# Fitting an antibody to a charged face of HxlR

Charged and polar side chains give up water when an interface forms, so a binder must offer them something in return. This site on the transcriptional activator HxlR mixes arginines and lysines with serines, tyrosines and a proline-rich loop. Where should an antibody offer charge, and where a close nonpolar fit?

Target: MRVCSEGFDEAFIDENRDMYAISFTQYILSGRWKHFILWYLREGPRRYSDIKKYLGGLSQGSLTKQLRELEQDGVIQREVYPEVPPRVEYSLTDRGKKLLPILEKMEAFGREYGG

Starting antibody Fv: VH: EVQLVQSGAEVKKPGASVKVSCKASGYISDYDDYYWVRQAPGQGLEWIGEIDAKTKKTNFNEKFKSRATLTVDTSTSTAYLELSSLRSEDTAVYYCAREGEETYWGQGTLVTVSS VL: DIQMTQSPSSLSASVGDRVTITCKASQNIDYDLAWFQQKPGKAPKGLIYSADYLESGVPSRFSGSGSGTDFTLTISSLQPEDFATYYCQQDKYPPYTFGQGTKVEIK

Here is the predicted structure of the unmutated complex.
């Protein structure tokens, strides 16, 4: 699991534990791509190539980085099928599925206030 | 150990065409992207172009665009590069690759152009 | 087209040496830079993607750094199996061009 406390000293984190929990969730969702990936996976497993085509403008290396980070954070899981060459699929973990209601609330806020 | 299997070496005369095959195993080839790279003897790597197996959309290095054709037969999971109007400087090893989490390479196909 | 320029074109080194290879892009490619290793008669093998992420199974003596236009591949302690040619490739904008290569030879 990645450490989301980068750049904060230990005293700051100790004094702000409630906000650290929020920051942890925000860190998992950081960047332009992770919420799109998580949302796309809500309907079931997807191949690496499916995800890349869905995202459109993301390079191979960048997509692989996003997926490794999400896997390291425990919100997606990777399954390799022994084909030649191997087929790789991604799906949400139980933890990852718990992010979907959060994304729904973010959407609701965006629809009401973001225009 | 080979992830993709390419057709055998070829000897061609200037002005001829060559068609190199690249067979992969796996499901749903119409979601796999294939690209081609060549390497002249003692030289570096040169990206030729790519094909989206689903849409059949291609992108080419402009150097090859007028002479190169990329195709995919999804029923056989085989990608093809055809290069026409061959010249002596087209003598090279031609590699196919399948885009994925990791790049999977064919073993290479030597094409020799000589009179 | 984005031109990728590697330095040096070749180098001679001994086992245990620290080796540094640089790659410069003609325009900003963010982190979209890969490094490959190639041995004679074989297809290239991926080492690093996204500038600094190690491919699976690649020894930790390999590392990548940089962003934008300037990138570096470092081998912290050269091993006998590391004598090869190394290529960078940008994968941000097609055509996905390679550097000209850097040959690492036994001194």
């Amino acid at each position: 699991m990645r450490v989301c406390s980068e750049g904060f000293d230990e005293a700051f984190i100790d004094e702000n534990r409630d906000m650290y929990a929020i920051s942890f969730t925000q860190y998992i969702l950081s960047g332009r791509w992770k919420h799109f990936i998580l949302w796309y996976l809500r309907e079931g497993p997807r191949r690496y190539s499916d995800i890349k085509k869905y995202l459109g403008g993301l390079s191979q290396g960048s997509l692989t980085k996003q997926l490794r980070e999400l896997e390291q954070d425990g919100v997606i899981q990777r399954e390799v099928y022994p084909e030649v060459p191997p087929r790789v699929e991604y799906s949400l973990t139980d933890r990852g599925k718990k992010l979907l209601p959060i994304l729904e609330k973010m959407e609701a806020f965006g629809r009401e206030y973001g225009g | 150990e080979v992830q993709l299997v390419q057709s055998g070496a070829e000897v061609k005369k200037p002005g001829a065409s060559v068609k190199v095959s690249c067979k992969a195993s796996g499901y749903i080839s119409d979601y796999d992207d294939y690209y081609w790279v060549r390497q002249a003897p003692g030289q570096g790597l040169e990206w030729i172009g790519e094909i989206d197996a689903k849409t059949k959309k291609t992108n080419f290095n402009e150097k090859f665009k007028s002479r190169a054709t990329l195709t995919v037969d999804t029923s056989t999971s085989t990608a093809y590069l055809e290069l026409s109007s061959l010249r002596s400087e087209d003598t090279a090893v031609y590699y196919c690759a399948r885009e994925g989490e990791e790049t999977y390479w064919g073993q290479g196909t030597l094409v020799t152009v000589s009179s | 087209d984005i031109q990728m320029t590697q330095s040096p074109s070749s180098l001679s080194a001994s086992v245990g040496d620290r080796v540094t290879i640089t790659c410069k892009a003609s325009q900003n490619i963010d982190y979209d830079l890969a490094w490959f290793q190639q041995k004679p008669g074989k297809a290239p093998k991926g080492l690093i993607y996204s500038a600094d992420y190690l491919e699976s199974g690649v020894p930790s003596r390999f590392s990548g750094s940089g962003s934008g236009t300037d990138f570096t591949l470092t081998i912290s302690s050269l091993q006998p199996e590391d004598f090869a040619t190394y290529y960078c490739q940008q994968d941000k904008y097609p055509p996905y061009t390679f550097g000209q290569g850097t040959k690492v030879e036994i001194k």

H: and L: mark the antibody's heavy and light chains, each numbered sequentially; unprefixed residues belong to the target. All structures and binding effects here are computed, not measured.

## 1. H:E99Y/H:G100E/H:E102K/L:D91S

Do these CDR3 changes damage the interface?

No, predicted binding holds, and the starting design remains the running best. H:Y99 gives up the salt bridge to K52 and packs against Y48, while H:E100 pairs with R47. H:K102 finds no steady partner, and L:S91 hydrogen-bonds to Q60 in place of the G61 backbone. Gains and losses may cancel.

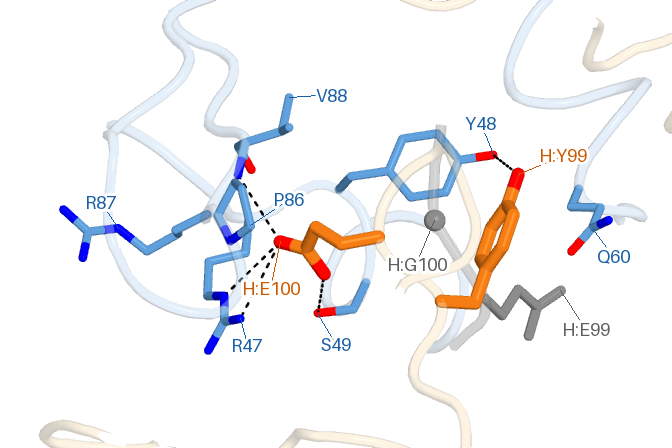
H:G100E/H:E99Y near R47, Y48 and Q60, with old side chains gray, new ones orange and target residues blue. Only one of the repeated predictions is pictured each time, with dashes for its possible hydrogen bonds; the text goes by what most predictions agree on, which may be fewer bonds.

## 2. H:I28L/L:Y49K

Is this pair favourable or unfavourable for binding?

Unfavourable in the prediction, with no reliable pose. H:I28 has no steady contact to lose, but framework residue L:Y49 rests against G61, T64 and K65. A lysine there could be repelled by K65, though neither change is tested alone.

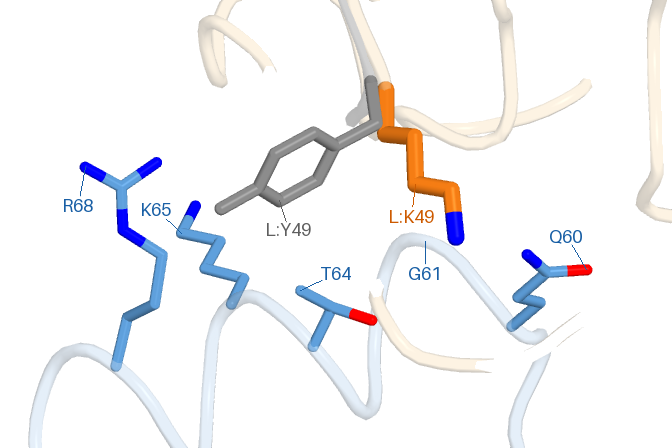
L:Y49K beside G61, T64 and K65.

## 3. L:D32A

Does this CDR-L1 change harm binding?

It does; predicted binding suffers and the pose becomes uncertain. L:D32 hydrogen-bonds to S59 and S62. Alanine's methyl group cannot, which probably explains the loss.

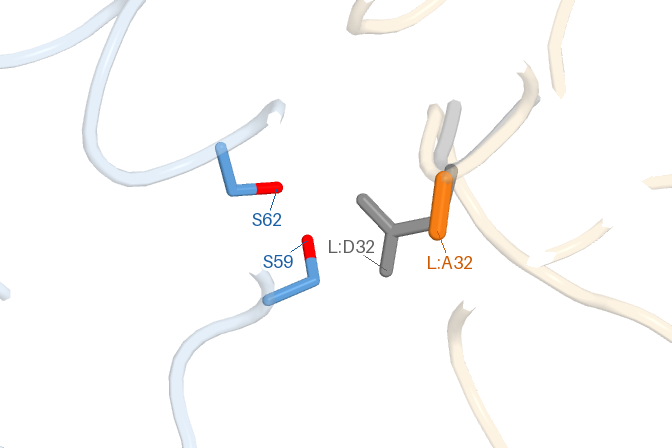
L:D32A beside S59 and S62.

## 4. H:I28T/H:S29D

Would these CDR-H1 changes damage the interface?

No, predicted binding improves greatly, making this the running best. Neither original residue touches the target steadily. Now H:T28 packs against P86 and V88, while H:D29 lies against R47 and hydrogen-bonds to the side chain and backbone of S49. Anchoring this loop appears to outweigh lost framework contacts with V84 and P85, although the credit cannot be divided between the changes.

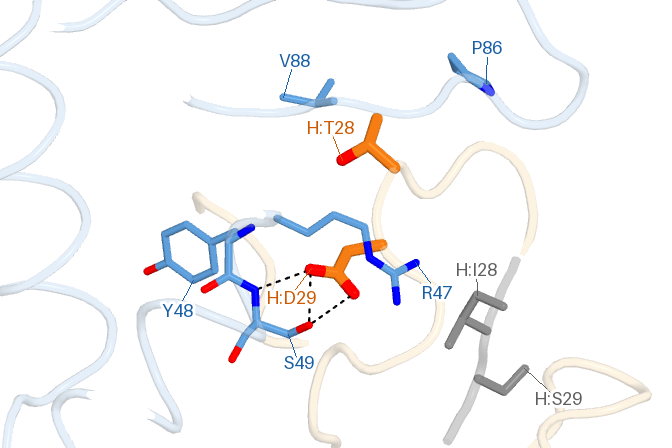
H:S29D/H:I28T near R47, S49, P86 and V88.

## 5. H:Y27F/H:D52E/H:G100K/L:D91S

Is this combination favourable or unfavourable?

Strongly unfavourable by prediction, with no dependable pose. In the running best, H:Y27 touches P85, H:D52 pairs with K53, the H:G100 backbone bonds to Q60, and L:D91 only grazes the target. Adding lysine near such a basic surface is one plausible cause.

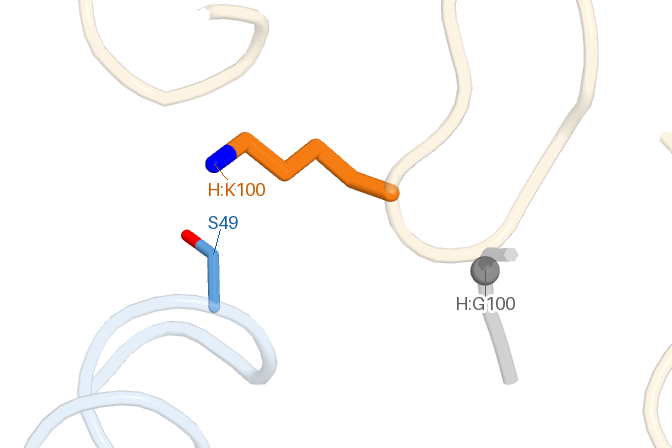
H:G100K near S49.

## 6. H:Y27W/H:E101Y

Do these larger aromatic residues harm binding?

They do; predicted binding falls sharply and no pose is convincing. H:E101 in CDR-H3 forms salt bridges with R68 and R78 and hydrogen-bonds to Y90. Tyrosine cannot supply that charge, though tryptophan might also crowd P85.

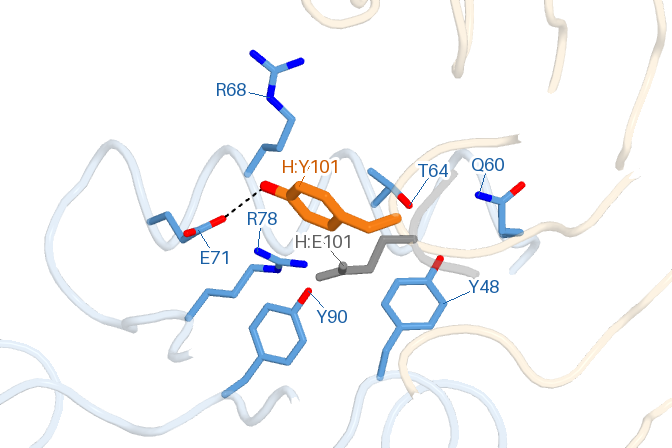
H:E101Y among R68, R78 and Y90.

## 7. H:Y31Q/L:Y53Q

Does swapping these tyrosines for glutamine damage the interface?

No, binding likely holds, and the running best stays. H:Q31 trades packing on R47 for a backbone hydrogen bond to K53, while H:D30 picks up R47. In CDR-L2, L:Q53 keeps K65 but loses R68. Neither ring seems essential.

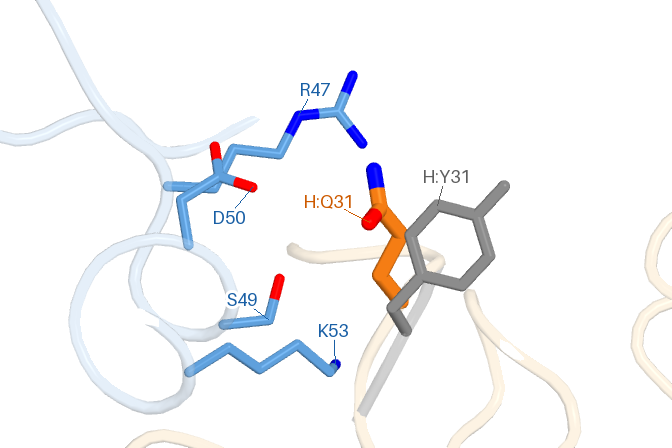
H:Y31Q near R47 and K53.

## 8. L:Y49M

Is this framework change favourable or unfavourable?

Favourable in the model, and it becomes the running best. Methionine keeps the packing against G61 and T64 but lets go of K65, while H:E102 and H:T103 gain hydrogen bonds to Q60. A flexible, uncharged side chain may fit this helix better than a rigid ring or a lysine.

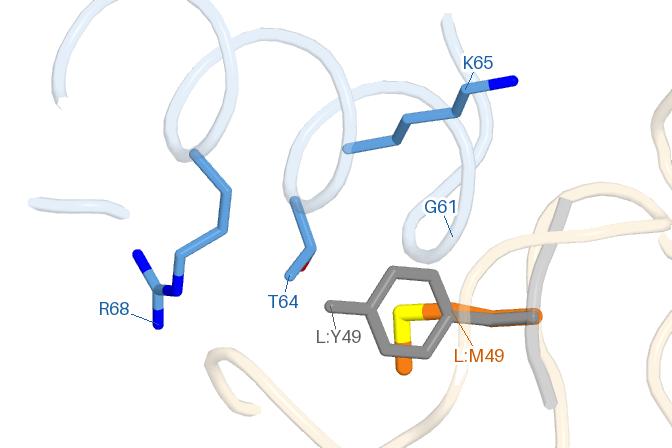
L:Y49M beside G61, T64 and K65.

## 9. H:E102S

Does this CDR-H3 change harm binding?

It does; predicted binding drops steeply. The backbone hydrogen bond from H:E102 to Q60 fades to a faint touch, and H:D33 loses its salt bridge with K52. Serine has the same backbone, so the contacts hardly explain so large an effect. Loop shape or overall charge may matter.

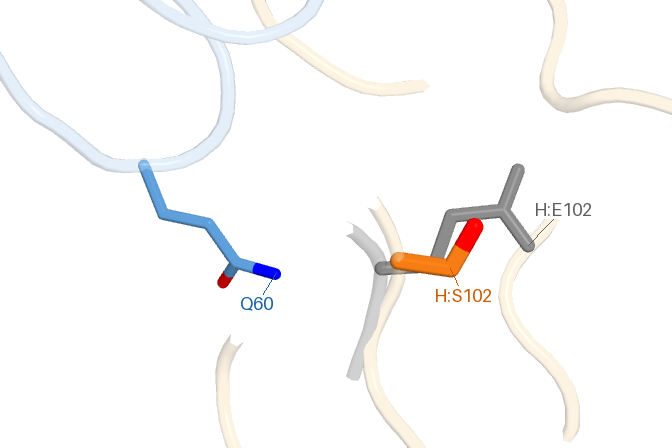
H:E102S beside Q60.

## 10. H:Y27F/H:D30P/H:T103I/L:P94K

Would this set damage the interface?

No, it likely benefits binding and is carried forward as the running best. H:P30 packs against R47, which aspartate only brushes, and H:I103 replaces a hydrogen bond to Q60 with packing. H:F27 loosens from P85, and position L:94 still has no steady contact. Proline may stiffen CDR-H1, where H:T28 and H:Y31 gain backbone bonds to R47 and K53, but no change is isolated.

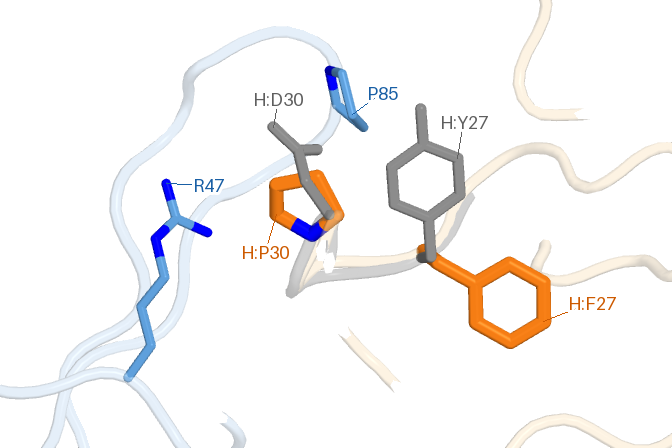
H:Y27F/H:D30P near P85 and R47.

## 11. H:G100M/H:E101Y

Is this CDR-H3 pair favourable or unfavourable?

Very unfavourable in the prediction, leaving no trustworthy pose. Methionine adds bulk where the H:G100 backbone bonds to Y48 and Q60, and tyrosine again removes the charge facing R68 and R78. Both variants carrying H:E101Y fare badly, which casts suspicion on it without isolating it.

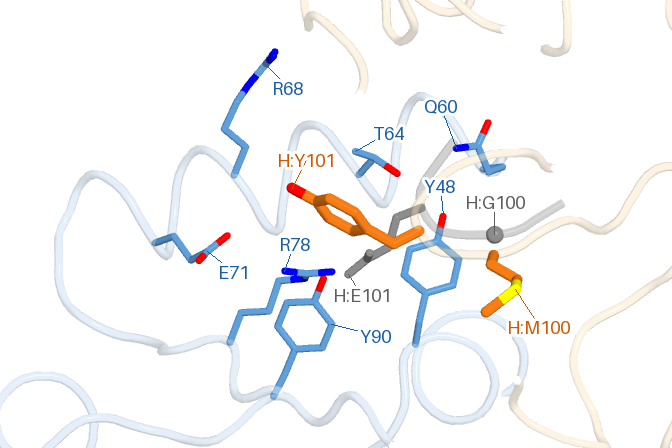
H:E101Y/H:G100M near Y48, Q60, R68 and R78.

## 12. H:E99N/H:G100L/H:I103T/L:S50L

Do these changes harm binding?

They do; predicted binding is far weaker. H:N99 reduces the K52 salt bridge to a backbone hydrogen bond, and L:L50 replaces a hydrogen bond to S62 with packing. H:L100 keeps its backbone bonds and H:T103 regains its bond to Q60, but H:E101 loses R68. The added packing seemingly cannot repay the polar losses.

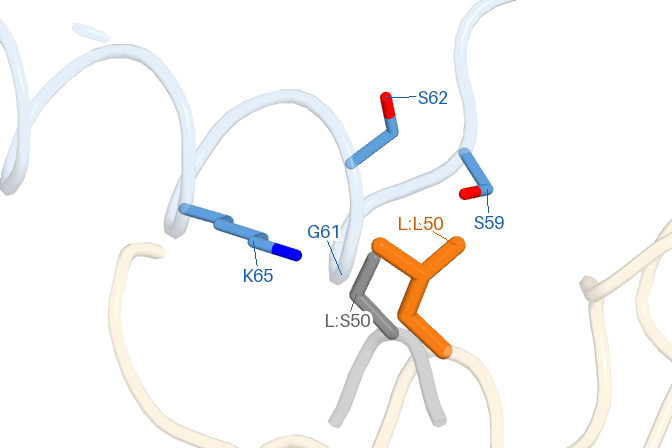
L:S50L beside G61, S62 and K65.

## 13. H:P30G/L:D52F

Does this pair damage the interface?

Yes, predicted binding suffers severely and the pose is unresolved. Glycine removes the ring that rests on R47 and may loosen CDR-H1. Phenylalanine cannot reproduce the salt bridge from L:D52 to K65. Either could be responsible.

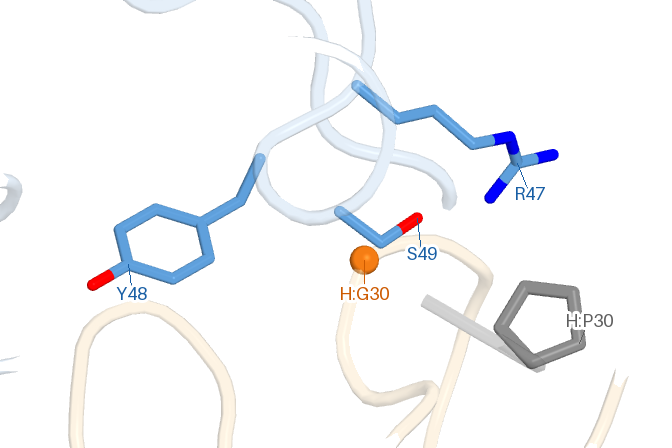
H:P30G near R47 and S49.

## 14. H:D29F/H:D32R/H:D33E/L:D91N

Is this combination favourable or unfavourable?

Heavily unfavourable as modelled, with no credible pose. H:D32 and L:D91 touch the target only lightly, but H:D29 bonds to S49 and H:D33 pairs with K53. Phenylalanine cannot make aspartate's side-chain bonds, and the loss of negative charge plausibly adds to the harm.

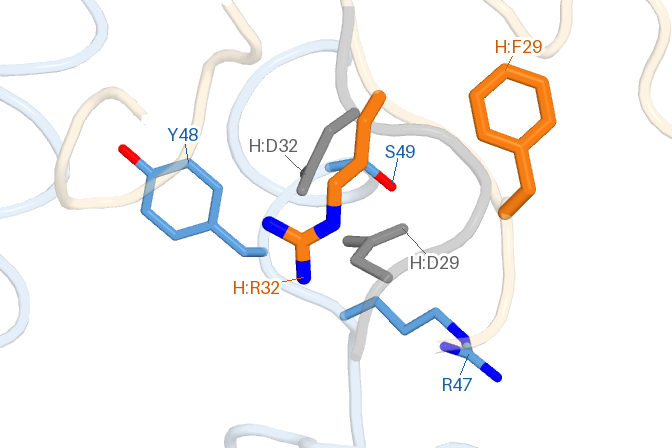
H:D29F/H:D32R near R47, Y48 and S49.

## 15. H:P30Q/H:Y31L/H:I103H/L:D91K

Does this set harm binding?

It does; predicted binding is much worse and no pose settles. The changes replace the proline against R47, the tyrosine whose backbone bonds to K53, and the isoleucine against Q60. They also reverse a charge at the interface's edge. The cause cannot be singled out.

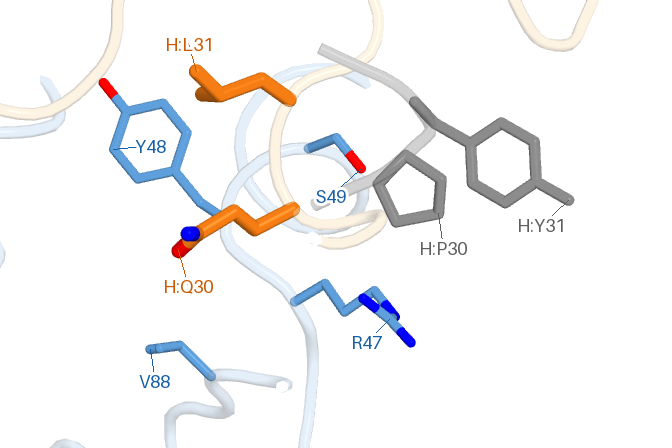
H:P30Q/H:Y31L near R47 and S49.

## 16. H:F27I/H:T28Y/H:D29E/H:D33E

Would these CDR-H1 changes damage the interface?

Yes, binding likely suffers. H:I27 and H:Y28 keep their predecessors' contacts. H:E29 gains a salt bridge to R47 but loses the S49 backbone, H:E33 loses K53, and H:P30 slips off R47. Glutamate preserves the charge, but its extra length may misplace it.

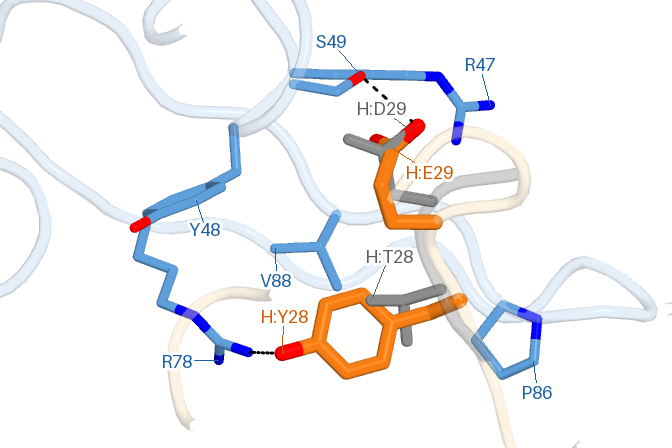
H:T28Y/H:D29E near R47, S49, P86 and V88.

## What HxlR wants from a binder

The overall best is variant 10, predicted to bind far better than the start. It carries H:Y27F/H:I28T/H:S29D/H:D30P/H:T103I/L:Y49M/L:P94K.

Final sequence: VH: EVQLVQSGAEVKKPGASVKVSCKASGFTDPYDDYYWVRQAPGQGLEWIGEIDAKTKKTNFNEKFKSRATLTVDTSTSTAYLELSSLRSEDTAVYYCAREGEEIYWGQGTLVTVSS VL: DIQMTQSPSSLSASVGDRVTITCKASQNIDYDLAWFQQKPGKAPKGLIMSADYLESGVPSRFSGSGSGTDFTLTISSLQPEDFATYYCQQDKYKPYTFGQGTKVEIK

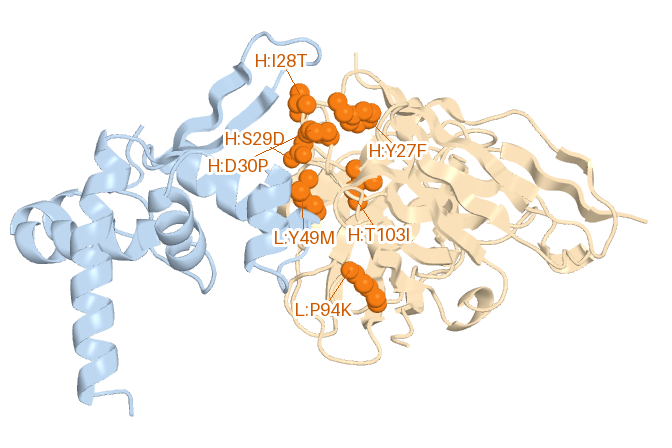
The final complex, with the target pale blue, the binder pale orange and side chains that differ from the start as orange spheres.

The predictions favour well-placed acids. H:E101 meets R68 and R78, H:E99 meets K52, H:D33 and H:D52 meet K53, and L:D52 meets K65. Short aspartates at H:29 and L:32 hydrogen-bond to serines. Changes tested alone support keeping L:D32 and, for less obvious reasons, H:E102.

Around these, the models favour modest side chains that pack: H:T28 against P86 and V88, H:P30 against R47, H:I103 against Q60, and L:M49 against G61 and T64. Glycine at H:100 lets the backbone approach Y48 and Q60, although one variant tolerates glutamate there.

The predictions argue against replacing the anchoring acids with aromatics, lengthening the CDR-H1 aspartates, or adding positive charge at contact positions, though these warnings rest on changes made in combination.